Mutating an antibody Fv against a bacterial DUF1330 protein

The target was a bacterial DUF1330 domain-containing protein: MKAYIIGRAIVKDKDKSAQYMPLAKKANEKFGGKYLARGGKYITKEGQEFDRNVIIEFPSFEKAKAAYESEEYKKALSILDDGMERLLVIVEGTE

The starting Fv was: VH: QVQLQQSGTELKKPGASVKISCKATGYSITDHNMEWIKQRPGHGLEWIGEILVKYDVTNYNENFKGKATFTANTSSNTVYMQLSSLTSEDSAVYYCARLEFTGEFGYWGQGTLVTVSA VL: DIVMTQSQKFMSTSVGDRVSVTCKASQNIGNELAWYQEKPGQSPKTLIYSASTRHSGVPDRFTGSASGTDFTLTITNVQSEDLAEYFCQQNISLPETFGGGTKLEIK

In silico complex, binder last:
């Protein structure tokens, strides 16, 4: 079963966010992550407004979890610090 | 103390394969990614790829997909690289190296010379 | 792929001199850059990581600095044992990439 990381963020610090994003991408890709959406065009239909929206497909729930818990992703998070307010969830897919 | 000991020099004919070992001491190969690097005289250093033993994950430079295959044996604390379908372009020194959490290659093996000749 | 360019392949200097080895990234890599030293007959060793942090045991005459995408390894009071090839390497994105190397000769 594929899995997905879904992220929604408000950017609070542009410099920290700019340093974080390529390191996070590198970490997720090492675990088979494929970006399906990465801060592109969006329309908010209901609820809170966010500045960027991210969807990453992984080959399994275990790989998505491993990517988030990896030392490389922890490094990216330490650089991000308080640079984004975000919601982030790992979900099992239907396929 | 961390050390990476590689297998010895290989002389091969075109079309053969070779398997290079990299035995780690001073740490567990499940704790750090193992990187592989190719060095040809006059061509500098080229990253081949890596193995994340803890997660059973491999990543390959696109230029080496189908050429290189990484495996590991945790009981012997050893990582392996197999190169298939050897050509003269594969004649090089090959290094294993440990990835540090800060992103550099902190410890390098002594290198393995592979020579491919008709 | 990120291209790392070391425009000088060869440099000659004398004991006691100051020399600078340069490396340019094809795009912004932040501070995700390492410098390696490869002495004749030896495997590479880390000098600098995170652009400016010296690896343990590296003499303070080796310093790393950055300005935008331009990175510099500076060696002051050059010693005869500094005869080596010097490589930069970016670690911000896959594939990992290296500069072409700079060979330092000591007159």
């Amino acid at each position: 079963m594929k899995a997905y990381i879904i992220g929604r963020a408000i950017v609070k610090d542009k410099d920290k966010s700019a340093q974080y994003m390529p390191l996070a991408k590198k970490a997720n890709e090492k675990f088979g992550g494929k970006y399906l959406a990465r801060g592109g065009k969006y329309i908010t239909k209901e609820g809170q407004e966010f500045d960027r929206n991210v969807i990453i497909e992984f080959p399994s729930f275990e790989k998505a979890k491993a990517a988030y818990e990896s030392e490389e992703y922890k490094k990216a998070l330490s650089i991000l610090d308080d640079g984004m307010e975000r919601l982030l969830v790992i979900v099992e897919g239907t396929e | 103390q961390v050390q990476l000991q590689q297998s010895g020099t290989e002389l091969k004919k075109p079309g053969a394969s070779v398997k290079i070992s990299c035995k780690a001491t001073g740490y567990s190969i499940t704790d750090h990614n193992m990187e592989w690097i190719k060095q040809r005289p006059g061509h500098g250093l080229e990253w081949i790829g890596e193995i994340l033993v803890k997660y059973d994950v491999t990543n390959y430079n696109e230029n080496f997909k189908g050429k290189a295959t990484f495996t590991a044996n945790t009981s012997s604390n050893t990582v392996y690289m197999q190169l298939s379908s050897l050509t003269s372009e594969d004649s090089a020194v090959y290094y294993c190296a440990r990835l540090e959490f800060t992103g550099e290659f902190g410890y390098w093996g002594q290198g393995t010379l592979v020579t491919v000749s008709a | 792929d990120i291209v790392m360019t070391q425009s000088q392949k060869f440099m000659s200097t004398s004991v006691g001199d100051r020399v600078s080895v340069t490396c340019k990234a094809s795009q912004n890599i932040g501070n995700e850059l390492a410098w390696y030293q490869e002495k004749p007959g030896q495997s590479p060793k880390t000098l600098i990581y995170s652009a400016s942090t010296r690896h343990s045991g590296v003499p303070d005459r080796f310093t790393g600095s950055a300005s935008g995408t331009d990175f510099t390894l500076t060696i002051t009071n050059v010693q005869s044992e500094d005869l080596a090839e010097y490589f930069c390497q970016q670690n911000i994105s896959l594939p990992e990439t290296f500069g072409g190397g700079t060979k330092l000769e000591i007159k």

The site was largely helical, with Lys26, Lys30, Glu72 and Lys75 offering charges and Pro22, Leu23 and Phe31 offering nonpolar surface. Numbering is sequential along each chain; antibody residues are marked VH or VL, and unmarked residues belong to the target. All structures and effects on binding were computational predictions, not measurements.

The first variant put methionine in place of VH Thr102 and isoleucine in place of VL Asn91, whose backbones hydrogen-bonded to Lys75 and Lys26, respectively. The pair was predicted to be advantageous, giving a new parent sequence. Both bonds survived, as backbone bonds can when side chains change. Added packing of VH Phe101 on Lys74 and VL Glu96 on Lys26 may explain the gain.

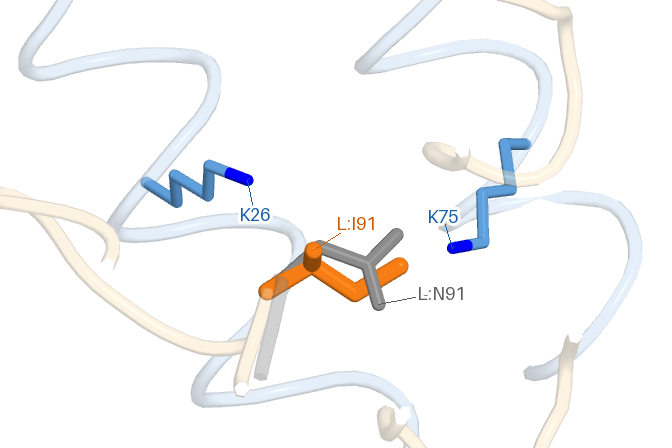
Isoleucine (orange) in place of VL Asn91 (gray), with target Lys26 and Lys75 (blue). Each close-up shows one of several predicted models, with close polar atoms joined by dashes; the description keeps to bonds found in a majority of the models.

Next came leucine in place of VH Asn33, which hydrogen-bonded to Glu72, and asparagine in place of VH Asp56, which grazed Lys63. The predicted effect was strongly negative. No reliable complex emerged, though leucine's inability to form that side-chain bond was a plausible cause.

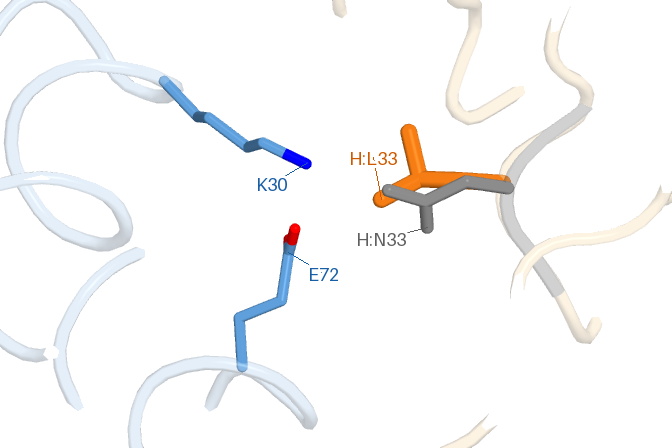
Leucine in place of VH Asn33, overlaid on the parent pose, with Lys30 and Glu72.

Tyrosine was tried in place of VH Glu50, a salt-bridge partner of Lys30, with glutamate in place of VH Phe101, which lay against Lys74 and Lys75. This was computed to be highly unfavorable, and the Fv could not be placed confidently. Removing either the carboxylate or the aromatic packing could have been responsible.

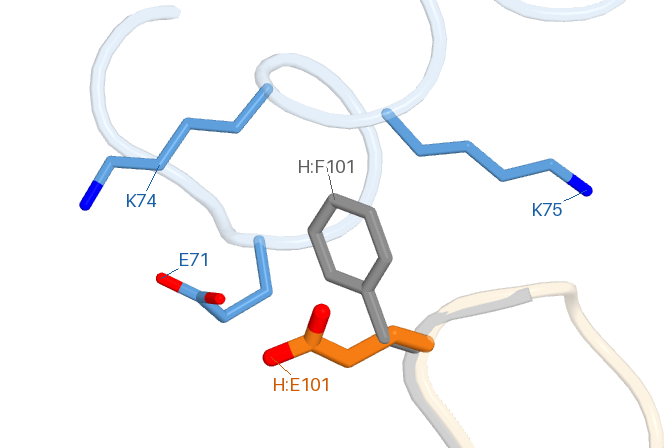
Glutamate in place of VH Phe101, overlaid on the parent pose, with Glu71, Lys74 and Lys75.

Isoleucine in place of VL Gly30, which had no stable contact, accompanied alanine in place of VL Ser93, which brushed Lys26. These mutations were expected to help and were kept. VL Ile30 packed against Gln19 and VH Met102 against Lys75, while VL Ala93 stayed peripheral. Adding a side chain where glycine had none probably enlarged the interface, although that change was not tested alone.

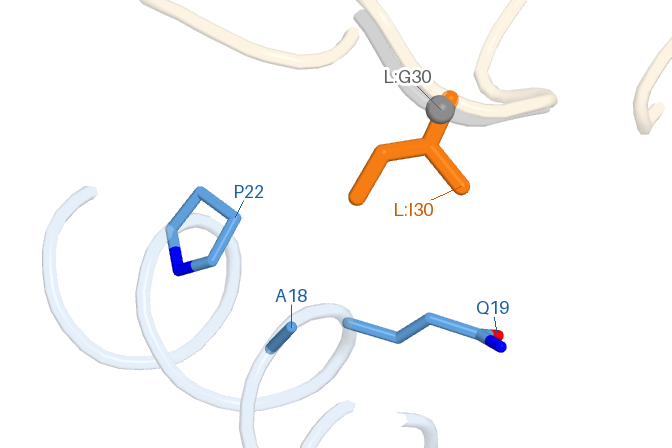
Isoleucine in place of VL Gly30, with Ala18, Gln19 and Pro22.

Another variant had leucine in place of VH Phe101, which covered Glu71, Lys74 and Lys75, and proline in place of VL Glu32, which touched Leu23 and formed a salt bridge with Lys75. It was much less likely to bind, by the model. Although VL Ile30 reached Ala18, the leucine missed Lys74, and Lys75 lost both its salt bridge and its bond to the VH Met102 backbone. Depriving that lysine of polar partners was probably costly.

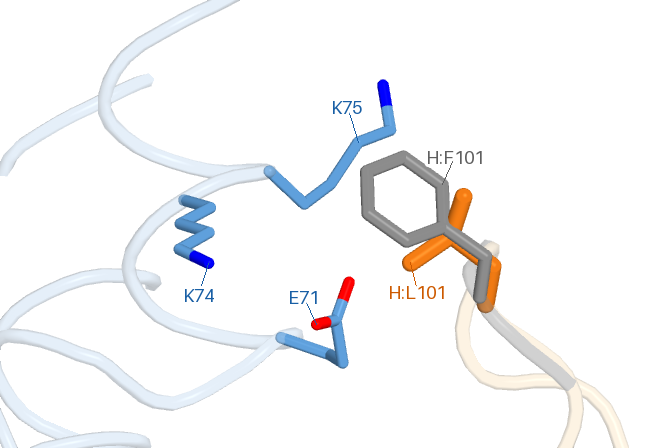
Leucine in place of VH Phe101, with Glu71, Lys74 and Lys75.

Histidines went in place of VH Met102 and VL Ile91, the backbone partners of Lys75 and Lys26, along with leucine in place of VL Ile30 and valine in place of VL Ile92, which touched Gln19 and Pro22, respectively. The set was predicted to be tolerated, without gain, and was not kept. Both backbone bonds persisted, and new packing of VL Leu30 on Pro22 perhaps offset packing lost at Lys74 and Lys75.

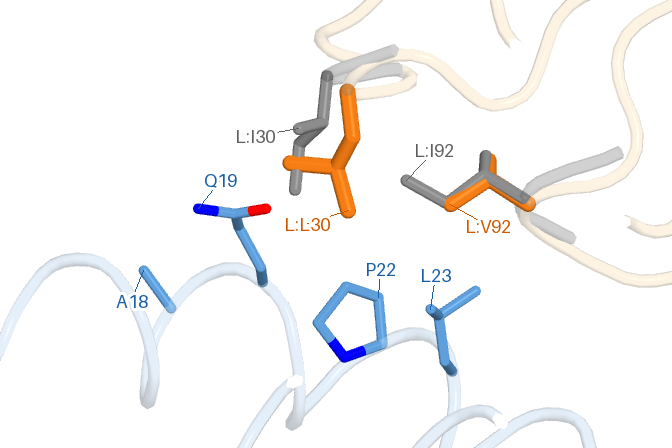
Leucine in place of VL Ile30 and valine in place of VL Ile92, with Ala18, Gln19, Pro22 and Leu23.

Valine in place of VL Ile92, on Pro22, was then paired with lysine in place of VL Thr53, outside the interface. The predicted effect was neutral, and the parent sequence stood. The lysine found no partner and the valine only skimmed Pro22 and Lys26, suggesting that close packing here mattered little.

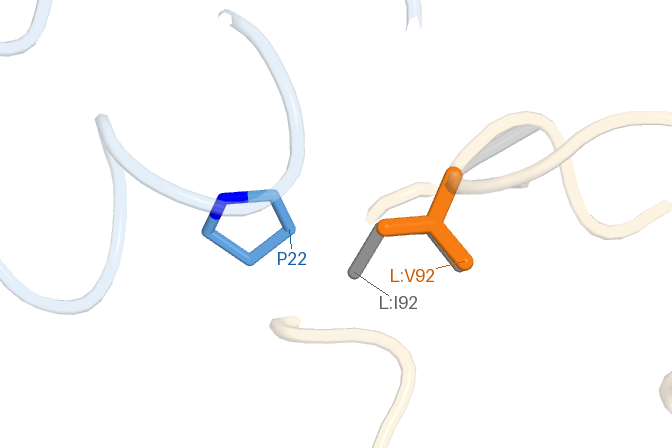
Valine in place of VL Ile92, with Pro22.

One variant placed isoleucines in place of VH Tyr55, which rested on Phe31 and Ala66, and VH Leu99, which grazed Lys30 and Glu72. It also had valine in place of VL Ile30, on Gln19, and tryptophan in place of VL Glu96, salt-bridged to Lys26. The combination was predicted to be severely damaging and gave no dependable structure. Losing the aromatic ring or the lysine's charge partner was a likely cause.

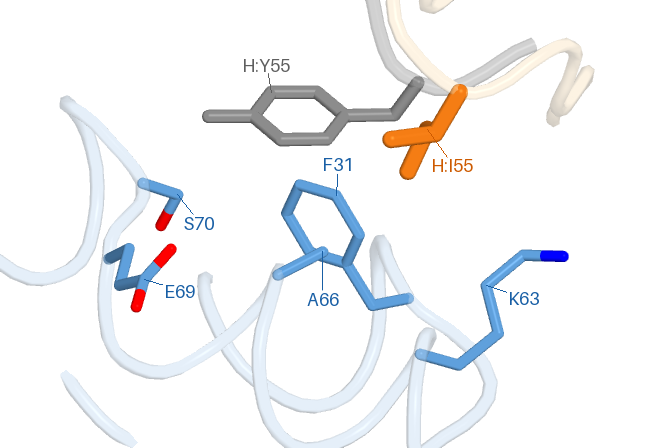
Isoleucine in place of VH Tyr55, overlaid on the parent pose, with Phe31, Lys63, Ala66, Glu69 and Ser70.

Isoleucine in place of VH Leu52, on Phe31, came with threonine in place of VH Asn59, which packed against Lys30 and hydrogen-bonded to its backbone. Alanine in place of VH Gly103, near Lys75, and valine in place of VL Ile91, bonded to Lys26, completed the set. It was expected to hurt greatly. VH Thr59 lost the bond and most contact with Lys30 while the other three kept their contacts, making the shorter threonine the leading suspect.

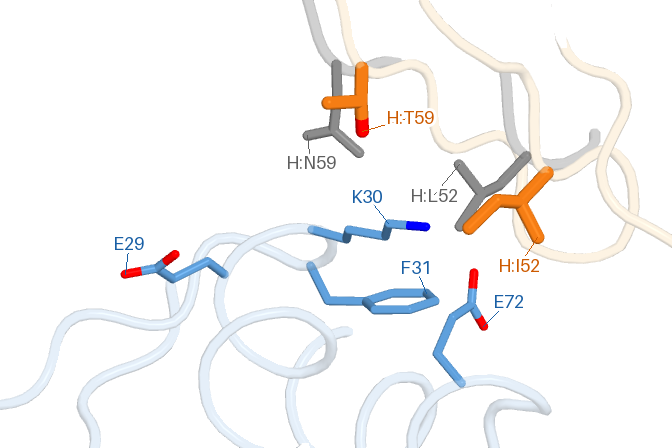
Isoleucine in place of VH Leu52 and threonine in place of VH Asn59, with Glu29, Lys30, Phe31 and Glu72.

Alanine in place of VH Glu50, the charge partner of Lys30, was combined with phenylalanine in place of VH Leu99, which lightly touched Lys30 and Glu72. The result was computed to be very unfavorable. The phenylalanine packed against Glu72, VH Glu35 took up a salt bridge with Lys30, and contacts formed with Glu29. Apparently none of this made up for the original bridge.

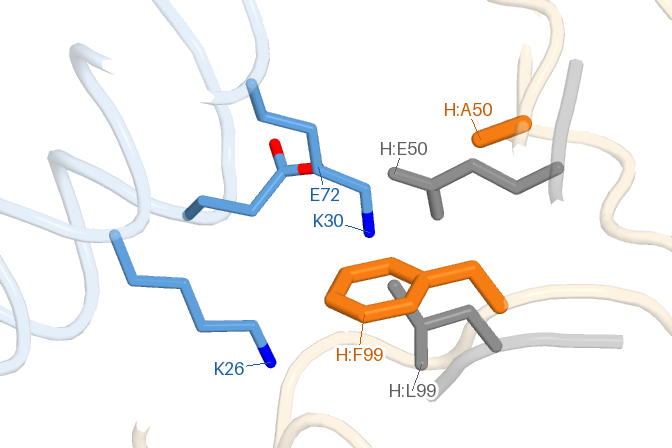
Phenylalanine in place of VH Leu99 and alanine in place of VH Glu50, with Lys26, Lys30 and Glu72.

The next variant carried aspartate in place of VH Asn33, bonded to Glu72; tryptophan in place of VH Met102 and leucine in place of VL Glu32, both partners of Lys75; and tyrosine in place of the noncontacting VL His55. Its predicted effect was negative. VH Asp33 bridged to Lys30 but sat near the like-charged Glu72, and VH Trp102 packed on Ile79. Repulsion, the loss of both polar links to Lys75 and reduced packing by VH Phe101 may all have contributed.

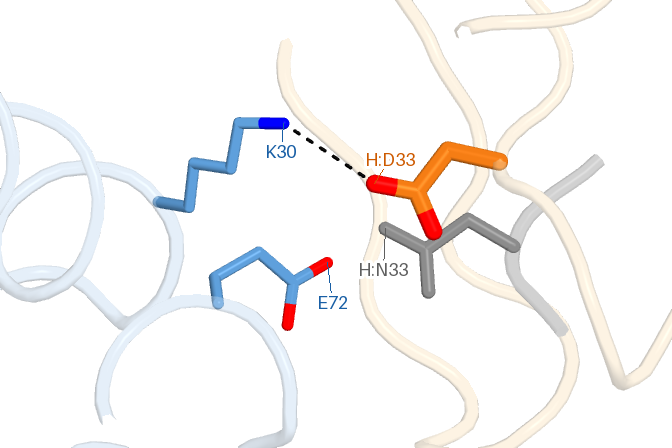
Aspartate in place of VH Asn33, with Lys30 and Glu72.

Tyrosine in place of VL His55, off the interface, was retried with valine in place of VL Ile92, on Pro22. Predicted binding hardly changed, and neither was adopted. The tyrosine remained out of contact, and the valine's looser fit again seemed harmless.

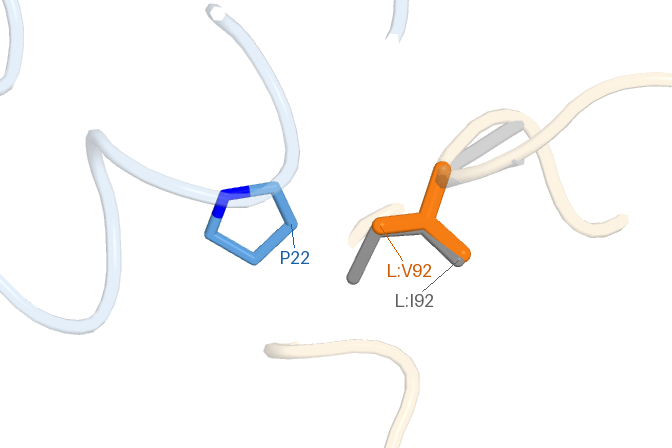
Valine in place of VL Ile92, with Pro22.

Glutamate in place of VH Tyr55, on Phe31 and Ala66, joined arginine in place of VH Phe101, on Glu71, Lys74 and Lys75. With them came tyrosine in place of VL Glu32, paired with Lys75, and tryptophan in place of VL Ala93, near Lys26. By the model, binding became far less likely, with no trustworthy pose. Putting charges at two aromatic packing positions while removing a salt bridge may have been too disruptive.

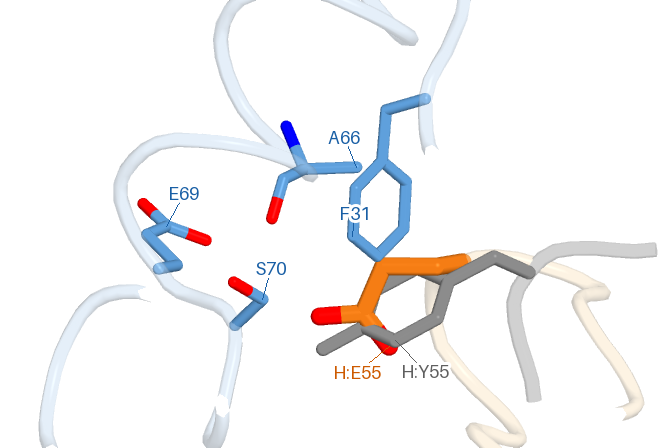
Glutamate in place of VH Tyr55, overlaid on the parent pose, with Phe31, Ala66, Glu69 and Ser70.

Histidine went in place of VH Asn33, bonded to Glu72, and glycine in place of VH Val57, on Phe31 and Lys63. Among the partners of Lys75, aspartate went in place of VH Met102 and tyrosine in place of VL Glu32. Together they were predicted to be highly damaging. The complex was too uncertain to show which change mattered.

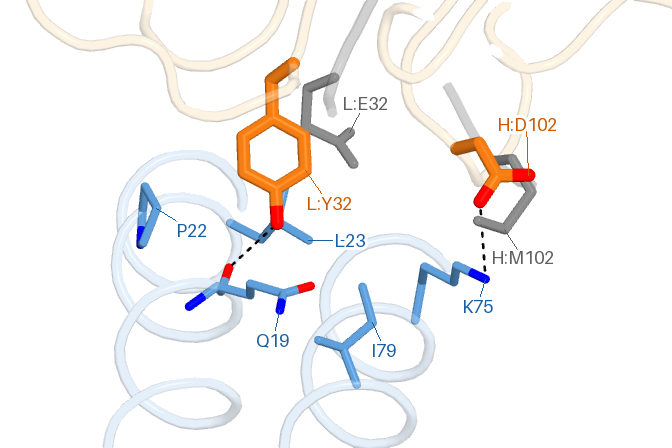
Tyrosine in place of VL Glu32 and aspartate in place of VH Met102, with Gln19, Pro22, Leu23, Lys75 and Ile79.

Threonine in place of VH Ser28, which lacked a steady contact, accompanied valine in place of VL Ile92, on Pro22. The pair was computed to be neutral and was not carried forward. The threonine stayed clear of the target, while new packing of VL Ile30 on Leu23 perhaps balanced the valine's lighter touch.

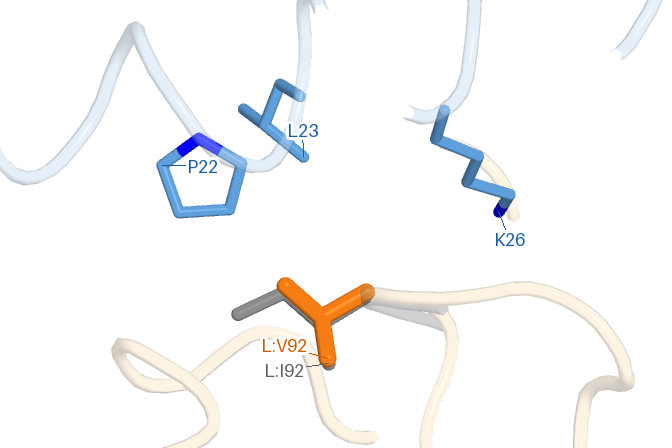
Valine in place of VL Ile92, with Pro22, Leu23 and Lys26.

Glutamate was tried in place of VH Leu99, which grazed Lys30 and Glu72, with valine in place of VL Ile92, on Pro22. Lysine in place of VL Thr53 and threonine in place of VL Pro95 changed two noncontacting positions. This variant was predicted to be advantageous and became the parent sequence. VH Glu99 gave Lys30 a second salt bridge, despite lying near Glu72, and VL Ile30 reached Leu23. The valine and lysine together had been neutral, so the bridge was the likeliest cause, though VL Thr95 could have contributed.

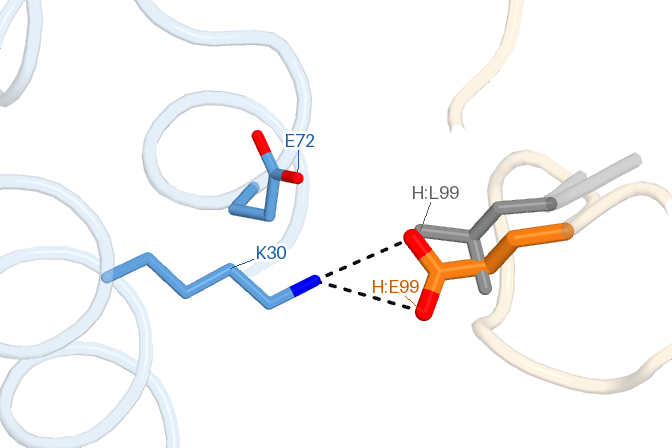
Glutamate in place of VH Leu99, with Lys30 and Glu72.

Valine in place of VL Asn31, which brushed Gln19, was paired with arginine in place of VL Leu94, which lay against Glu29 and Lys30. These mutations were expected to hurt badly. The valine made no steady contact, the arginine retained only Glu29, and VL Ile30 lost Leu23. Besides reducing packing, the change may have put an unwelcome positive charge near Lys26 and Lys30.

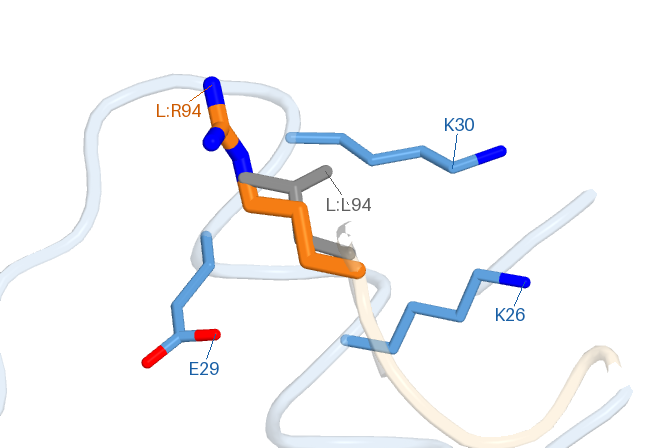
Arginine in place of VL Leu94, with Lys26, Glu29 and Lys30.

The best design combined VH Glu99 and Met102 with VL Ile30, Lys53, Ile91, Val92, Ala93 and Thr95. Its interface was modelled confidently, and it was predicted to be far more likely to bind than the starting Fv: VH: QVQLQQSGTELKKPGASVKISCKATGYSITDHNMEWIKQRPGHGLEWIGEILVKYDVTNYNENFKGKATFTANTSSNTVYMQLSSLTSEDSAVYYCAREEFMGEFGYWGQGTLVTVSA VL: DIVMTQSQKFMSTSVGDRVSVTCKASQNIINELAWYQEKPGQSPKTLIYSASKRHSGVPDRFTGSASGTDFTLTITNVQSEDLAEYFCQQIVALTETFGGGTKLEIK

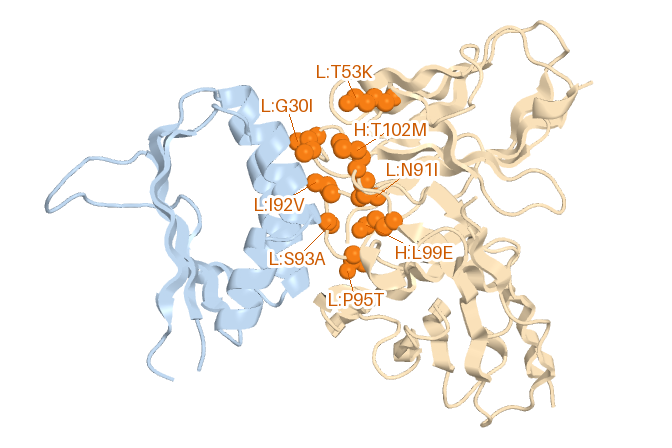
The final complex, with the target pale blue, the Fv pale orange and the mutated side chains as orange spheres.

Overall, the predictions favored glutamates facing the target's lysines: VH Glu50 and VH Glu99 for Lys30, VL Glu96 for Lys26 and VL Glu32 for Lys75. They also favored neutral hydrogen bonding from VH Asn33 and VH Asn59, aromatic packing from VH Tyr55 and VH Phe101, and aliphatic packing from VH Leu52, VH Val57, VL Ile30 and VL Leu94. VH position 102 and VL position 91 bonded through the backbone and accepted several side chains. Because mutations came in groups, individual roles remain inferences, but the predictions argued against removing the lysines' acidic partners, replacing the two asparagines or putting charges at the nonpolar packing positions.